Q: What is the target?

A: A helix-turn-helix transcriptional regulator from an unclassified Adlercreutzia, possibly just one domain of it. All structures and binding effects here are computed, not measured, and may be mistaken.

Q: The target reads: MEERRLIGSRIAFARKAAQLNQAELGREIGVSGQTISNWETARYVPSASDVVALSKTLHCSSDFLLGLSDSFTFTQRNRSSHLR
The starting nanobody reads: QVQLVESGGGLVQAGGSLRLSCAASGRTDSILNIGWFRQAQGKEREFVATINWSIGATYYTNSVKGRFTISRDDATNTVYLQMNSLKPEDTAIYYCAAEIEDSDSTLQDQRAYDYWGQGTQVTVSS

Here is the predicted structure of the unmutated complex.
Amino acid sequence: MEERRLIGSRIAFARKAAQLNQAELGREIGVSGQTISNWETARYVPSASDVVALSKTLHCSSDFLLGLSDSFTFTQRNRSSHLR
Amino acid sequence: QVQLVESGGGLVQAGGSLRLSCAASGRTDSILNIGWFRQAQGKEREFVATINWSIGATYYTNSVKGRFTISRDDATNTVYLQMNSLKPEDTAIYYCAAEIEDSDSTLQDQRAYDYWGQGTQVTVSS
């Protein structure tokens, strides 16, 4: 219960930092704006795959979203190693 | 209602440090975020950093990352901005601001912040 509220608050914080409204974020990750609202208010808990999508879209670490770190930043994926 | 009072500004040499304080009073249980903004002479007011009041999450504009640290003292309802490795480009009036009402705005949008301090001058000499 408390963890759901922490995750929801962190989603809202990261979304606002990325300068997205709930409808825009929903569009980016393939869910409705209402789904974003339900996560942010802790009505529902996002799945692990939802957390991955949020992390990629909002450019913040999954550890931040899950409350395991206060650090907002994450290292960009190393795409160049795939192309060598 | 929330009142915000900044302090800690002054004159410092480039490479030096200052710590700004933002003391919050009134209905502080209603605060969502405390942000710092700055305005240099002849420029638009710009976002510097924010801290979420309840969960302590922080976010910084790129030009201050690694040099500035925002923190909160829960016992005194005071938010600090520790500014290290100061540059002449950091010279500005620094304002703290409180977001009270959740909106569909952004952390960087000064219009999202309902209450503002009067500002404190920071001057970094070369």
Where is the site?

A: Mainly along the target's helix from S9 to A17 and the loop after it. Numbering is sequential along each chain, not by an antibody scheme. Replaced residues are the binder's; those they touch are the target's.

Q: Step one makes T to Y at position 50, N to H at position 52, Y to M at position 59 and D to E at position 104. The first three touch F13, Y59 also meets A17 and F72, and D104 salt-bridges R15. Any binding benefit?

A: None; they are a large predicted liability. No reliable pose emerges, so the cause is unclear. The start remains the working design.

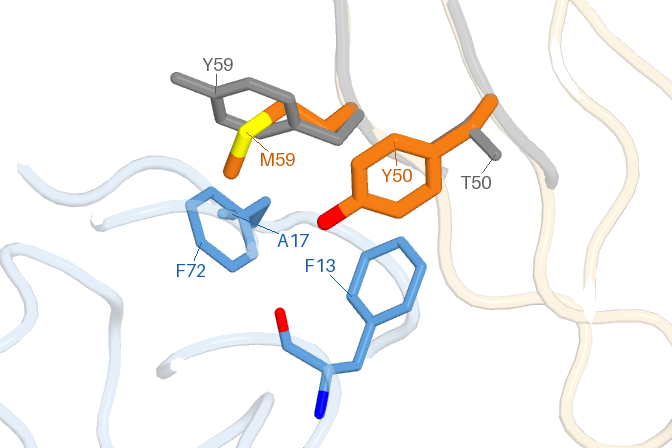
Y to M at position 59 and T to Y at position 50, overlaid on the earlier pose near F13, A17 and F72, with old side chains gray, new ones orange and target residues blue. Each close-up shows one of several predicted models, with close polar atoms joined by dashes; the description keeps to bonds found in a majority of the models.

Q: Next is L to F at position 107, in CDR3. L107 lies against F13, K16 and A17 and hydrogen-bonds to K16's backbone. Does the variant hold on as well?

A: Yes, and far better, as predicted. F107 keeps those neighbours without the hydrogen bond, while binder S103 gains one to R15. The flat ring probably fills this greasy patch more fully. This becomes the working design.

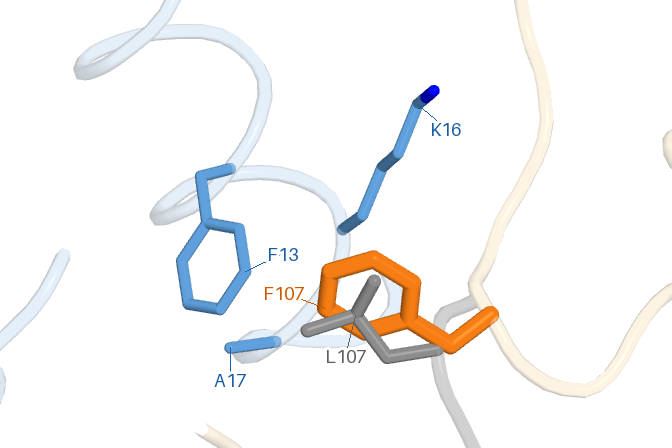
L to F at position 107, beside F13, K16 and A17.

Q: In CDR2, A57 touches F13 and F64. Does A to L at position 57 render the binder less effective?

A: Yes, it is predicted to be less effective, and is dropped. Leucine also reaches F72, but binder T50 loses F13 and binder I55 loses D70. The added bulk may unsettle this version of the loop.

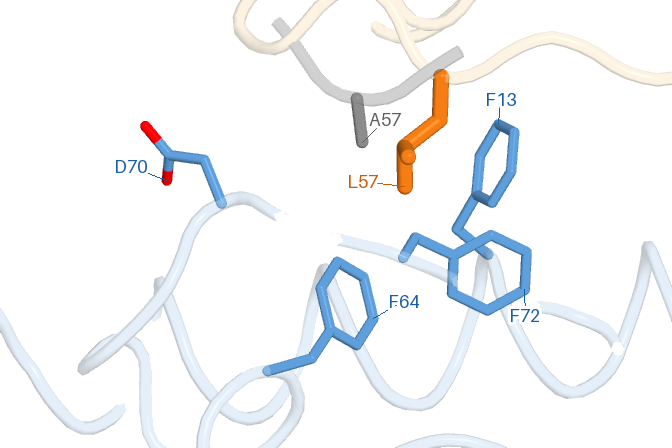
A to L at position 57, among F13, F64, D70 and F72.

Q: What's the verdict on A to Y at position 57, F to T at position 107 and Q to H at position 108? A57 and F107 both touch F13; Q108 meets Q19.

A: Unfavorable: much weaker predicted binding, with no dependable pose. Losing the ring at 107 is one suspect. Nothing carries forward.

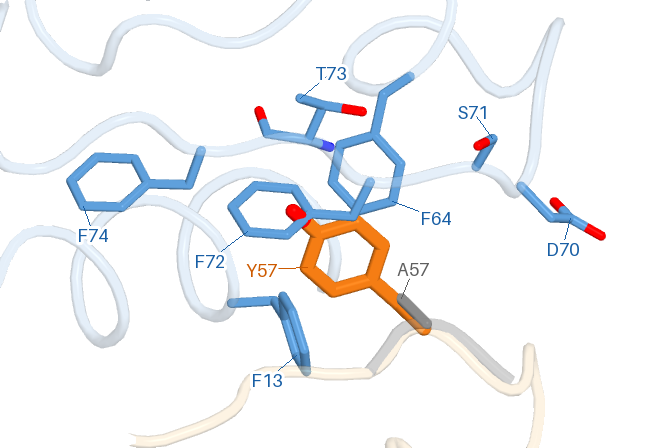
A to Y at position 57, overlaid on the earlier pose near F13, F64 and F72.

Q: Now N to Y at position 33, I to L at position 55, A to L at position 57 and S to G at position 105. N33 grazes F13 and K16, I55 meets S9, R10 and D70, A57 touches F13 and F64, and S105 has a backbone hydrogen bond with R15. Any benefit?

A: Yes, a predicted benefit, and all four join the working design. Y33 settles against F13, L55 keeps only S9, and L57 and G105 preserve their predecessors' contacts. Binder D104 gains backbone hydrogen bonds with R15 and Q22. Tyrosine may add packing and glycine may ease the turn, but neither is isolated. Since L57 alone scored poorly, its surroundings seem to matter.

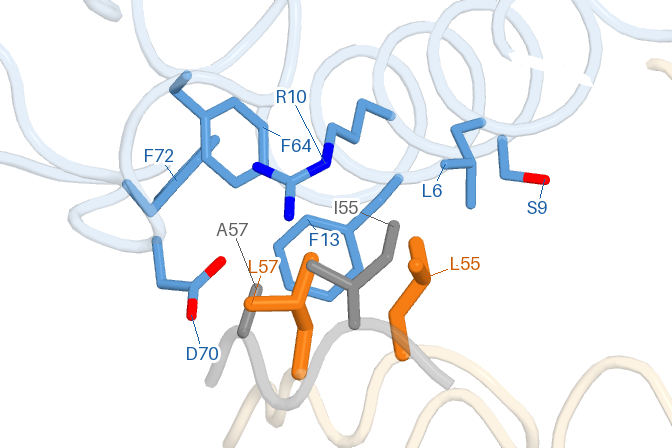
I to L at position 55 and A to L at position 57, near S9, R10, F13 and F64.

Q: Take L to V at position 57, S to R at position 103 and F to I at position 107. L57 and F107 touch F13; S103 has a backbone hydrogen bond with R15. Does this hold on as well?

A: No, far less well in the prediction, and no pose is trustworthy. Arginine near the target's positive R15 and K16 could contribute, as could the missing ring. The working design stands.

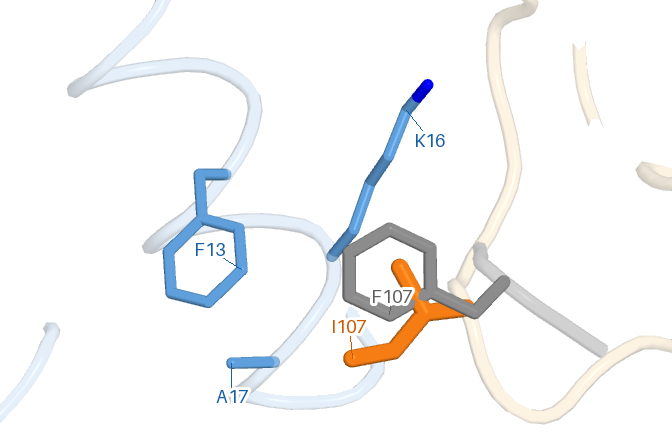
F to I at position 107, beside F13, K16 and A17.

Q: L32, N52 and I100 have no lasting target contact. Do L to I at position 32, N to H at position 52 and I to V at position 100 make the binder less effective?

A: No, more effective by prediction, so all are kept. Only H52 reaches the target, brushing S9. Binder L55 shifts to L6, S103 hydrogen-bonds to K16, and D102 trades its K16 salt bridge and Q22 bond for contact with T41. The replacements' own contacts don't explain the gain; the loops may sit differently.

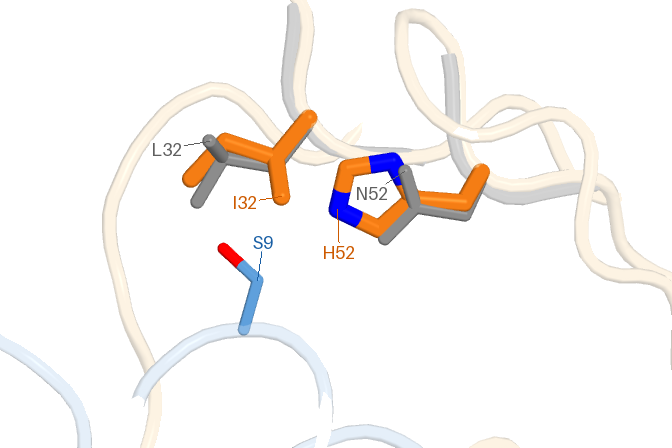
N to H at position 52 and L to I at position 32, with S9.

Q: What's the verdict on L to S at position 57, S to V at position 103 and T to I at position 106? L57 touches F13 and F64, S103 bonds with R15 and K16, and T106 meets Q19 and L20.

A: Unfavorable: far weaker computed binding, so they are discarded. I106 keeps its neighbours, but S57 loses F64 and V103 loses its hydrogen bonds. Polarity is probably misplaced at both 57 and 103.

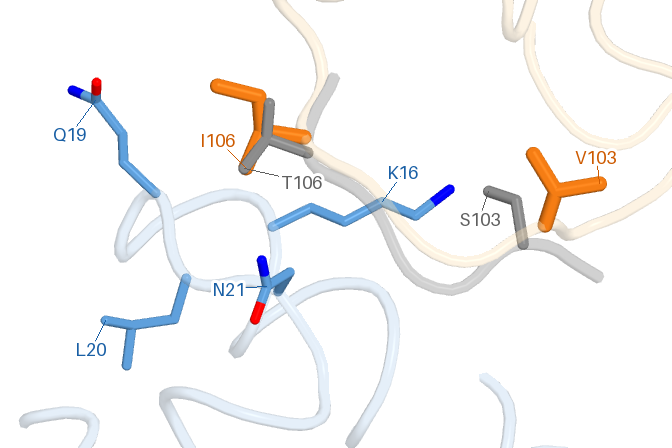
T to I at position 106 and S to V at position 103, near K16, Q19, L20 and N21.

Q: Consider L to A at position 57, G to S at position 105, F to L at position 107 and Q to E at position 108. L57 and F107 touch F13, G105 bonds with R15, and Q108 skims Q19. Any benefit?

A: None; the predicted cost is large, and the working design stays. A57, L107 and E108 keep their neighbours, but binder positions 103 and 105 lose their R15 bonds. Undoing the ring at 107 likely contributes, given step two.

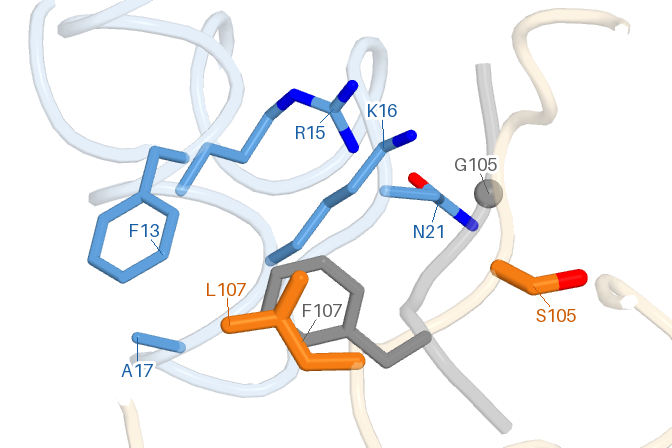
F to L at position 107 and G to S at position 105, near F13, R15 and K16.

Q: Then H to S at position 52, L to D at position 57, S to G at position 103 and F to L at position 107. H52 brushes S9, L57 and F107 touch F13, and S103 bonds with R15 and K16. Is the hold as good?

A: No, it is modelled as much poorer, so none is kept. D57 salt-bridges R10, but puts charge against F13 and F64. Binder D102 nears the like-charged E40, and D104 loses its backbone bonds. New salt bridges apparently don't offset such losses.

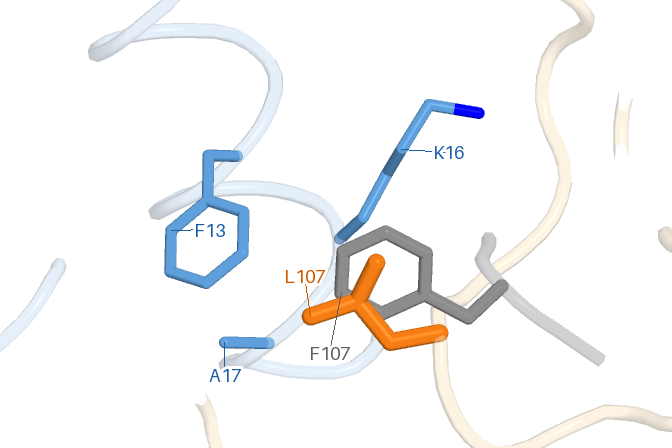
F to L at position 107, beside F13, K16 and A17.

Q: Do Y to K at position 59, S to E at position 103 and F to L at position 107 reduce effectiveness? Y59 and F107 cover F13 and A17; S103 bonds with R15 and K16.

A: Yes, sharply in the prediction, which finds no convincing pose. Removing both rings plausibly strips the hydrophobic patch. They are set aside.

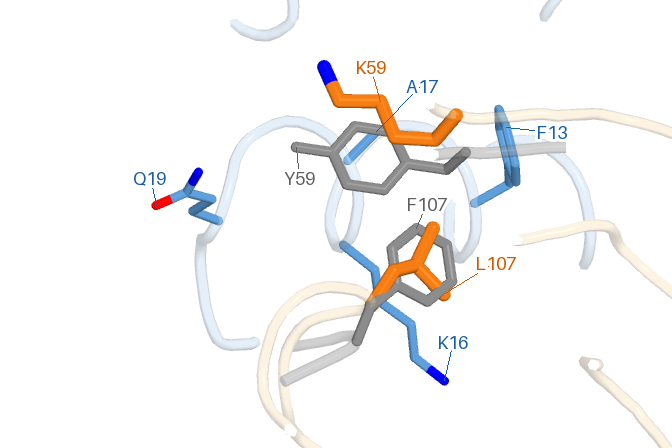
F to L at position 107 and Y to K at position 59, near F13, K16, A17 and Q19.

Q: What's the verdict on S to D at position 54, E to N at position 101 and Q to E at position 108? Among the old residues, only Q108 grazes the target, at Q19.

A: Indifferent: no real predicted change. E108 hydrogen-bonds to Q19 and the others stay clear, suggesting a tolerant rim. The working design is unchanged.

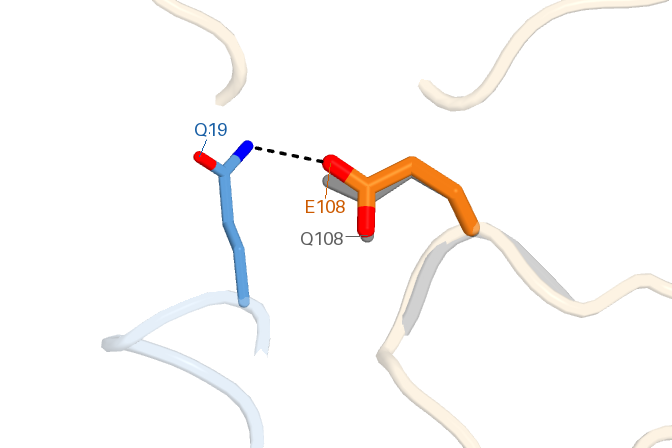
Q to E at position 108, beside Q19.

Q: Any benefit from Y to M at position 59, D to R at position 104 and T to G at position 106? Y59 touches F13 and A17, D104 bonds with R15 and Q22, and T106 meets Q19 and L20.

A: None; they are a heavy predicted liability and are dropped. M59 leaves F13 for F72, R104 loses Q22, and G106 scarcely reaches its neighbours. Thinner packing and positive charge beside R15 may both hurt.

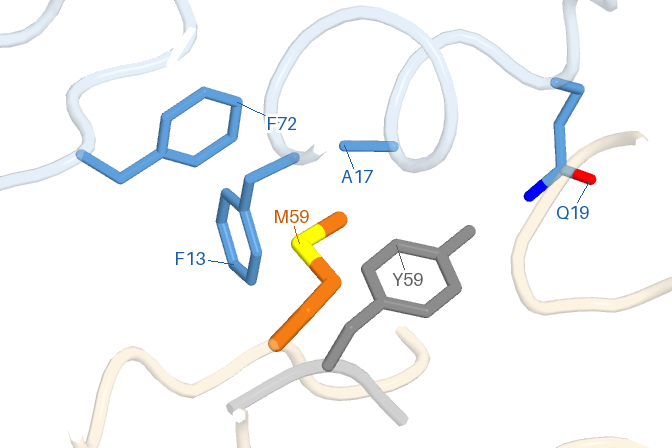
Y to M at position 59, near F13, A17, Q19 and F72.

Q: F107 sits against F13, K16 and A17. With F to Y at position 107, does the binder hold on as well?

A: No, the predicted hold is far weaker, so phenylalanine stays. Tyrosine keeps those contacts and even hydrogen-bonds to F13's backbone. Its hydroxyl probably costs more to accommodate in this snug spot than the bond repays.

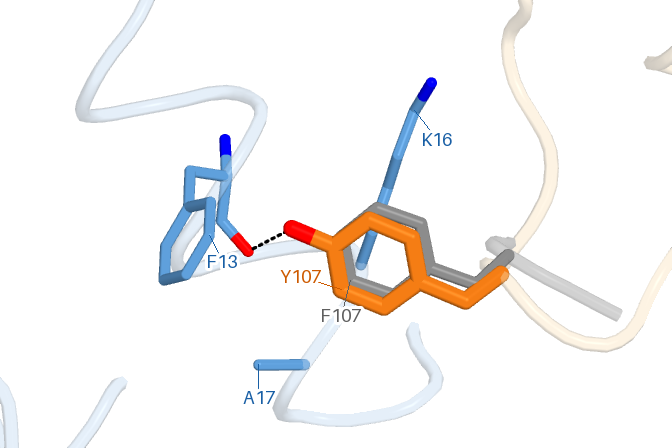
F to Y at position 107, beside F13, K16 and A17.

Q: Do Y to W at position 33, S to D at position 103 and F to Y at position 107 lessen effectiveness? Y33 and F107 touch F13 and K16; S103 bonds with R15 and K16.

A: Yes, greatly by prediction, leaving no credible pose and nothing to keep. Y107 alone could account for that, so the others can't be judged.

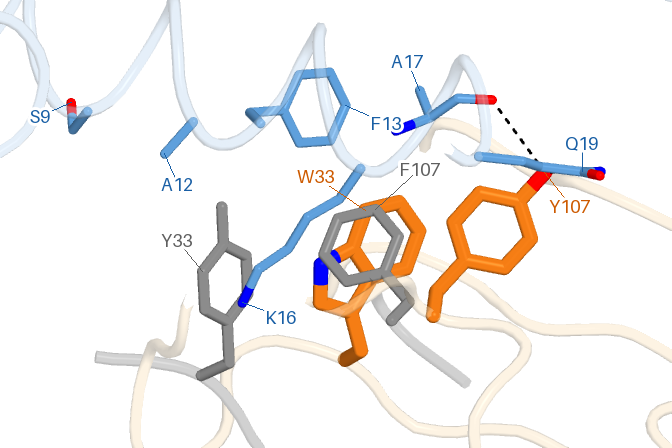
F to Y at position 107 and Y to W at position 33, near F13, K16 and A17.

Q: What's the verdict on Y to H at position 33, T to V at position 58, D to E at position 104 and F to Q at position 107? Y33 and F107 touch F13, T58 skims it, and D104 bonds with R15 and Q22.

A: Unfavorable: much weaker expected binding and an unresolved pose. More polar side chains around F13 are a plausible cause. None is adopted.

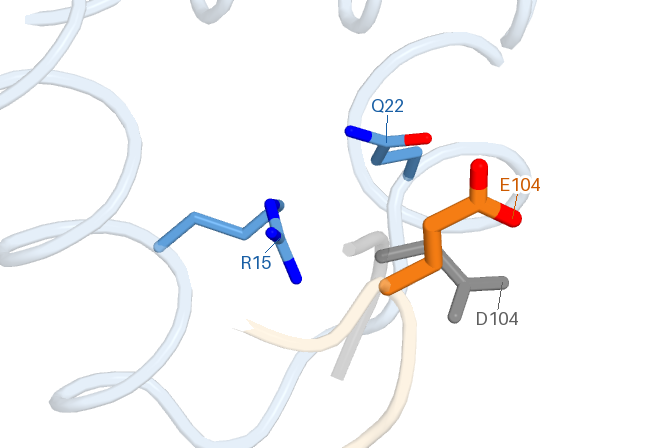
D to E at position 104, beside R15 and Q22.

Q: Any benefit from Y to N at position 33, S to D at position 103, D to S at position 104 and T to G at position 106? Y33 touches F13 and K16, S103 and D104 bond with R15, and T106 meets Q19 and L20.

A: None; the predicted loss is large. S104 keeps the R15 bond, but N33, D103 and G106 make only glancing contact, probably loosening the fit. The working design stands.

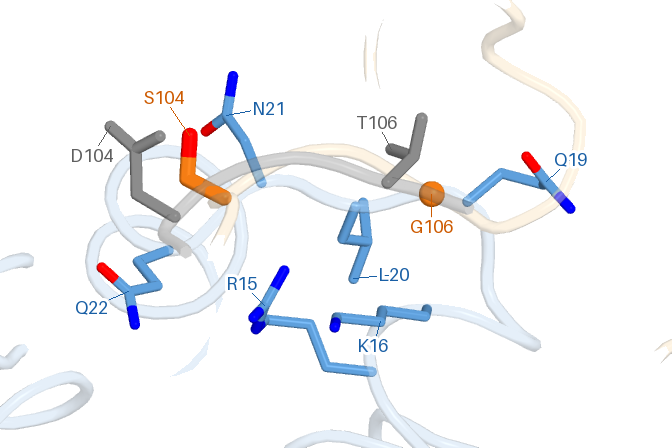
D to S at position 104 and T to G at position 106, near R15, Q19, L20 and Q22.

Q: Which design is best overall?

A: The one from step seven, predicted to bind far better than the start, with a confidently modelled interface: QVQLVESGGGLVQAGGSLRLSCAASGRTDSIIYIGWFRQAQGKEREFVATIHWSLGLTYYTNSVKGRFTISRDDATNTVYLQMNSLKPEDTAIYYCAAEVEDSDGTFQDQRAYDYWGQGTQVTVSS

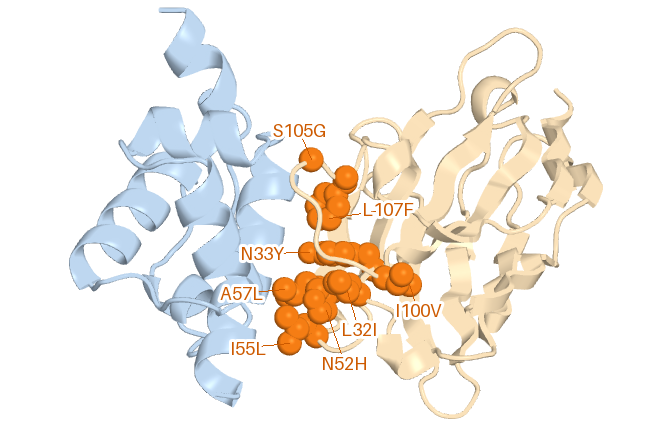
The final complex, with the target pale blue, the binder pale orange and side chains differing from the start as orange spheres.

Q: What does this target want from a binder?

A: The predictions favor hydrophobic cover around the target's F13. The clearest preference is phenylalanine at binder position 107, over both leucine and tyrosine. Tyrosines at 33 and 59 and leucine at 57 complete that cover, though their support comes from combined replacements, and L57 depends on context.

Along the polar edge, they favor binder E99 pairing with the target's K16, a compact S103, D104 and G105 turn hydrogen-bonding to R15, K16 and Q22, and T106 against Q19 and L20. Binder positions 54, 101 and 108 appear tolerant.

They argue against removing rings or adding charge around F13, and against replacing S103, although that is never tested alone. An extra hydrogen bond or salt bridge does not by itself signal stronger predicted binding.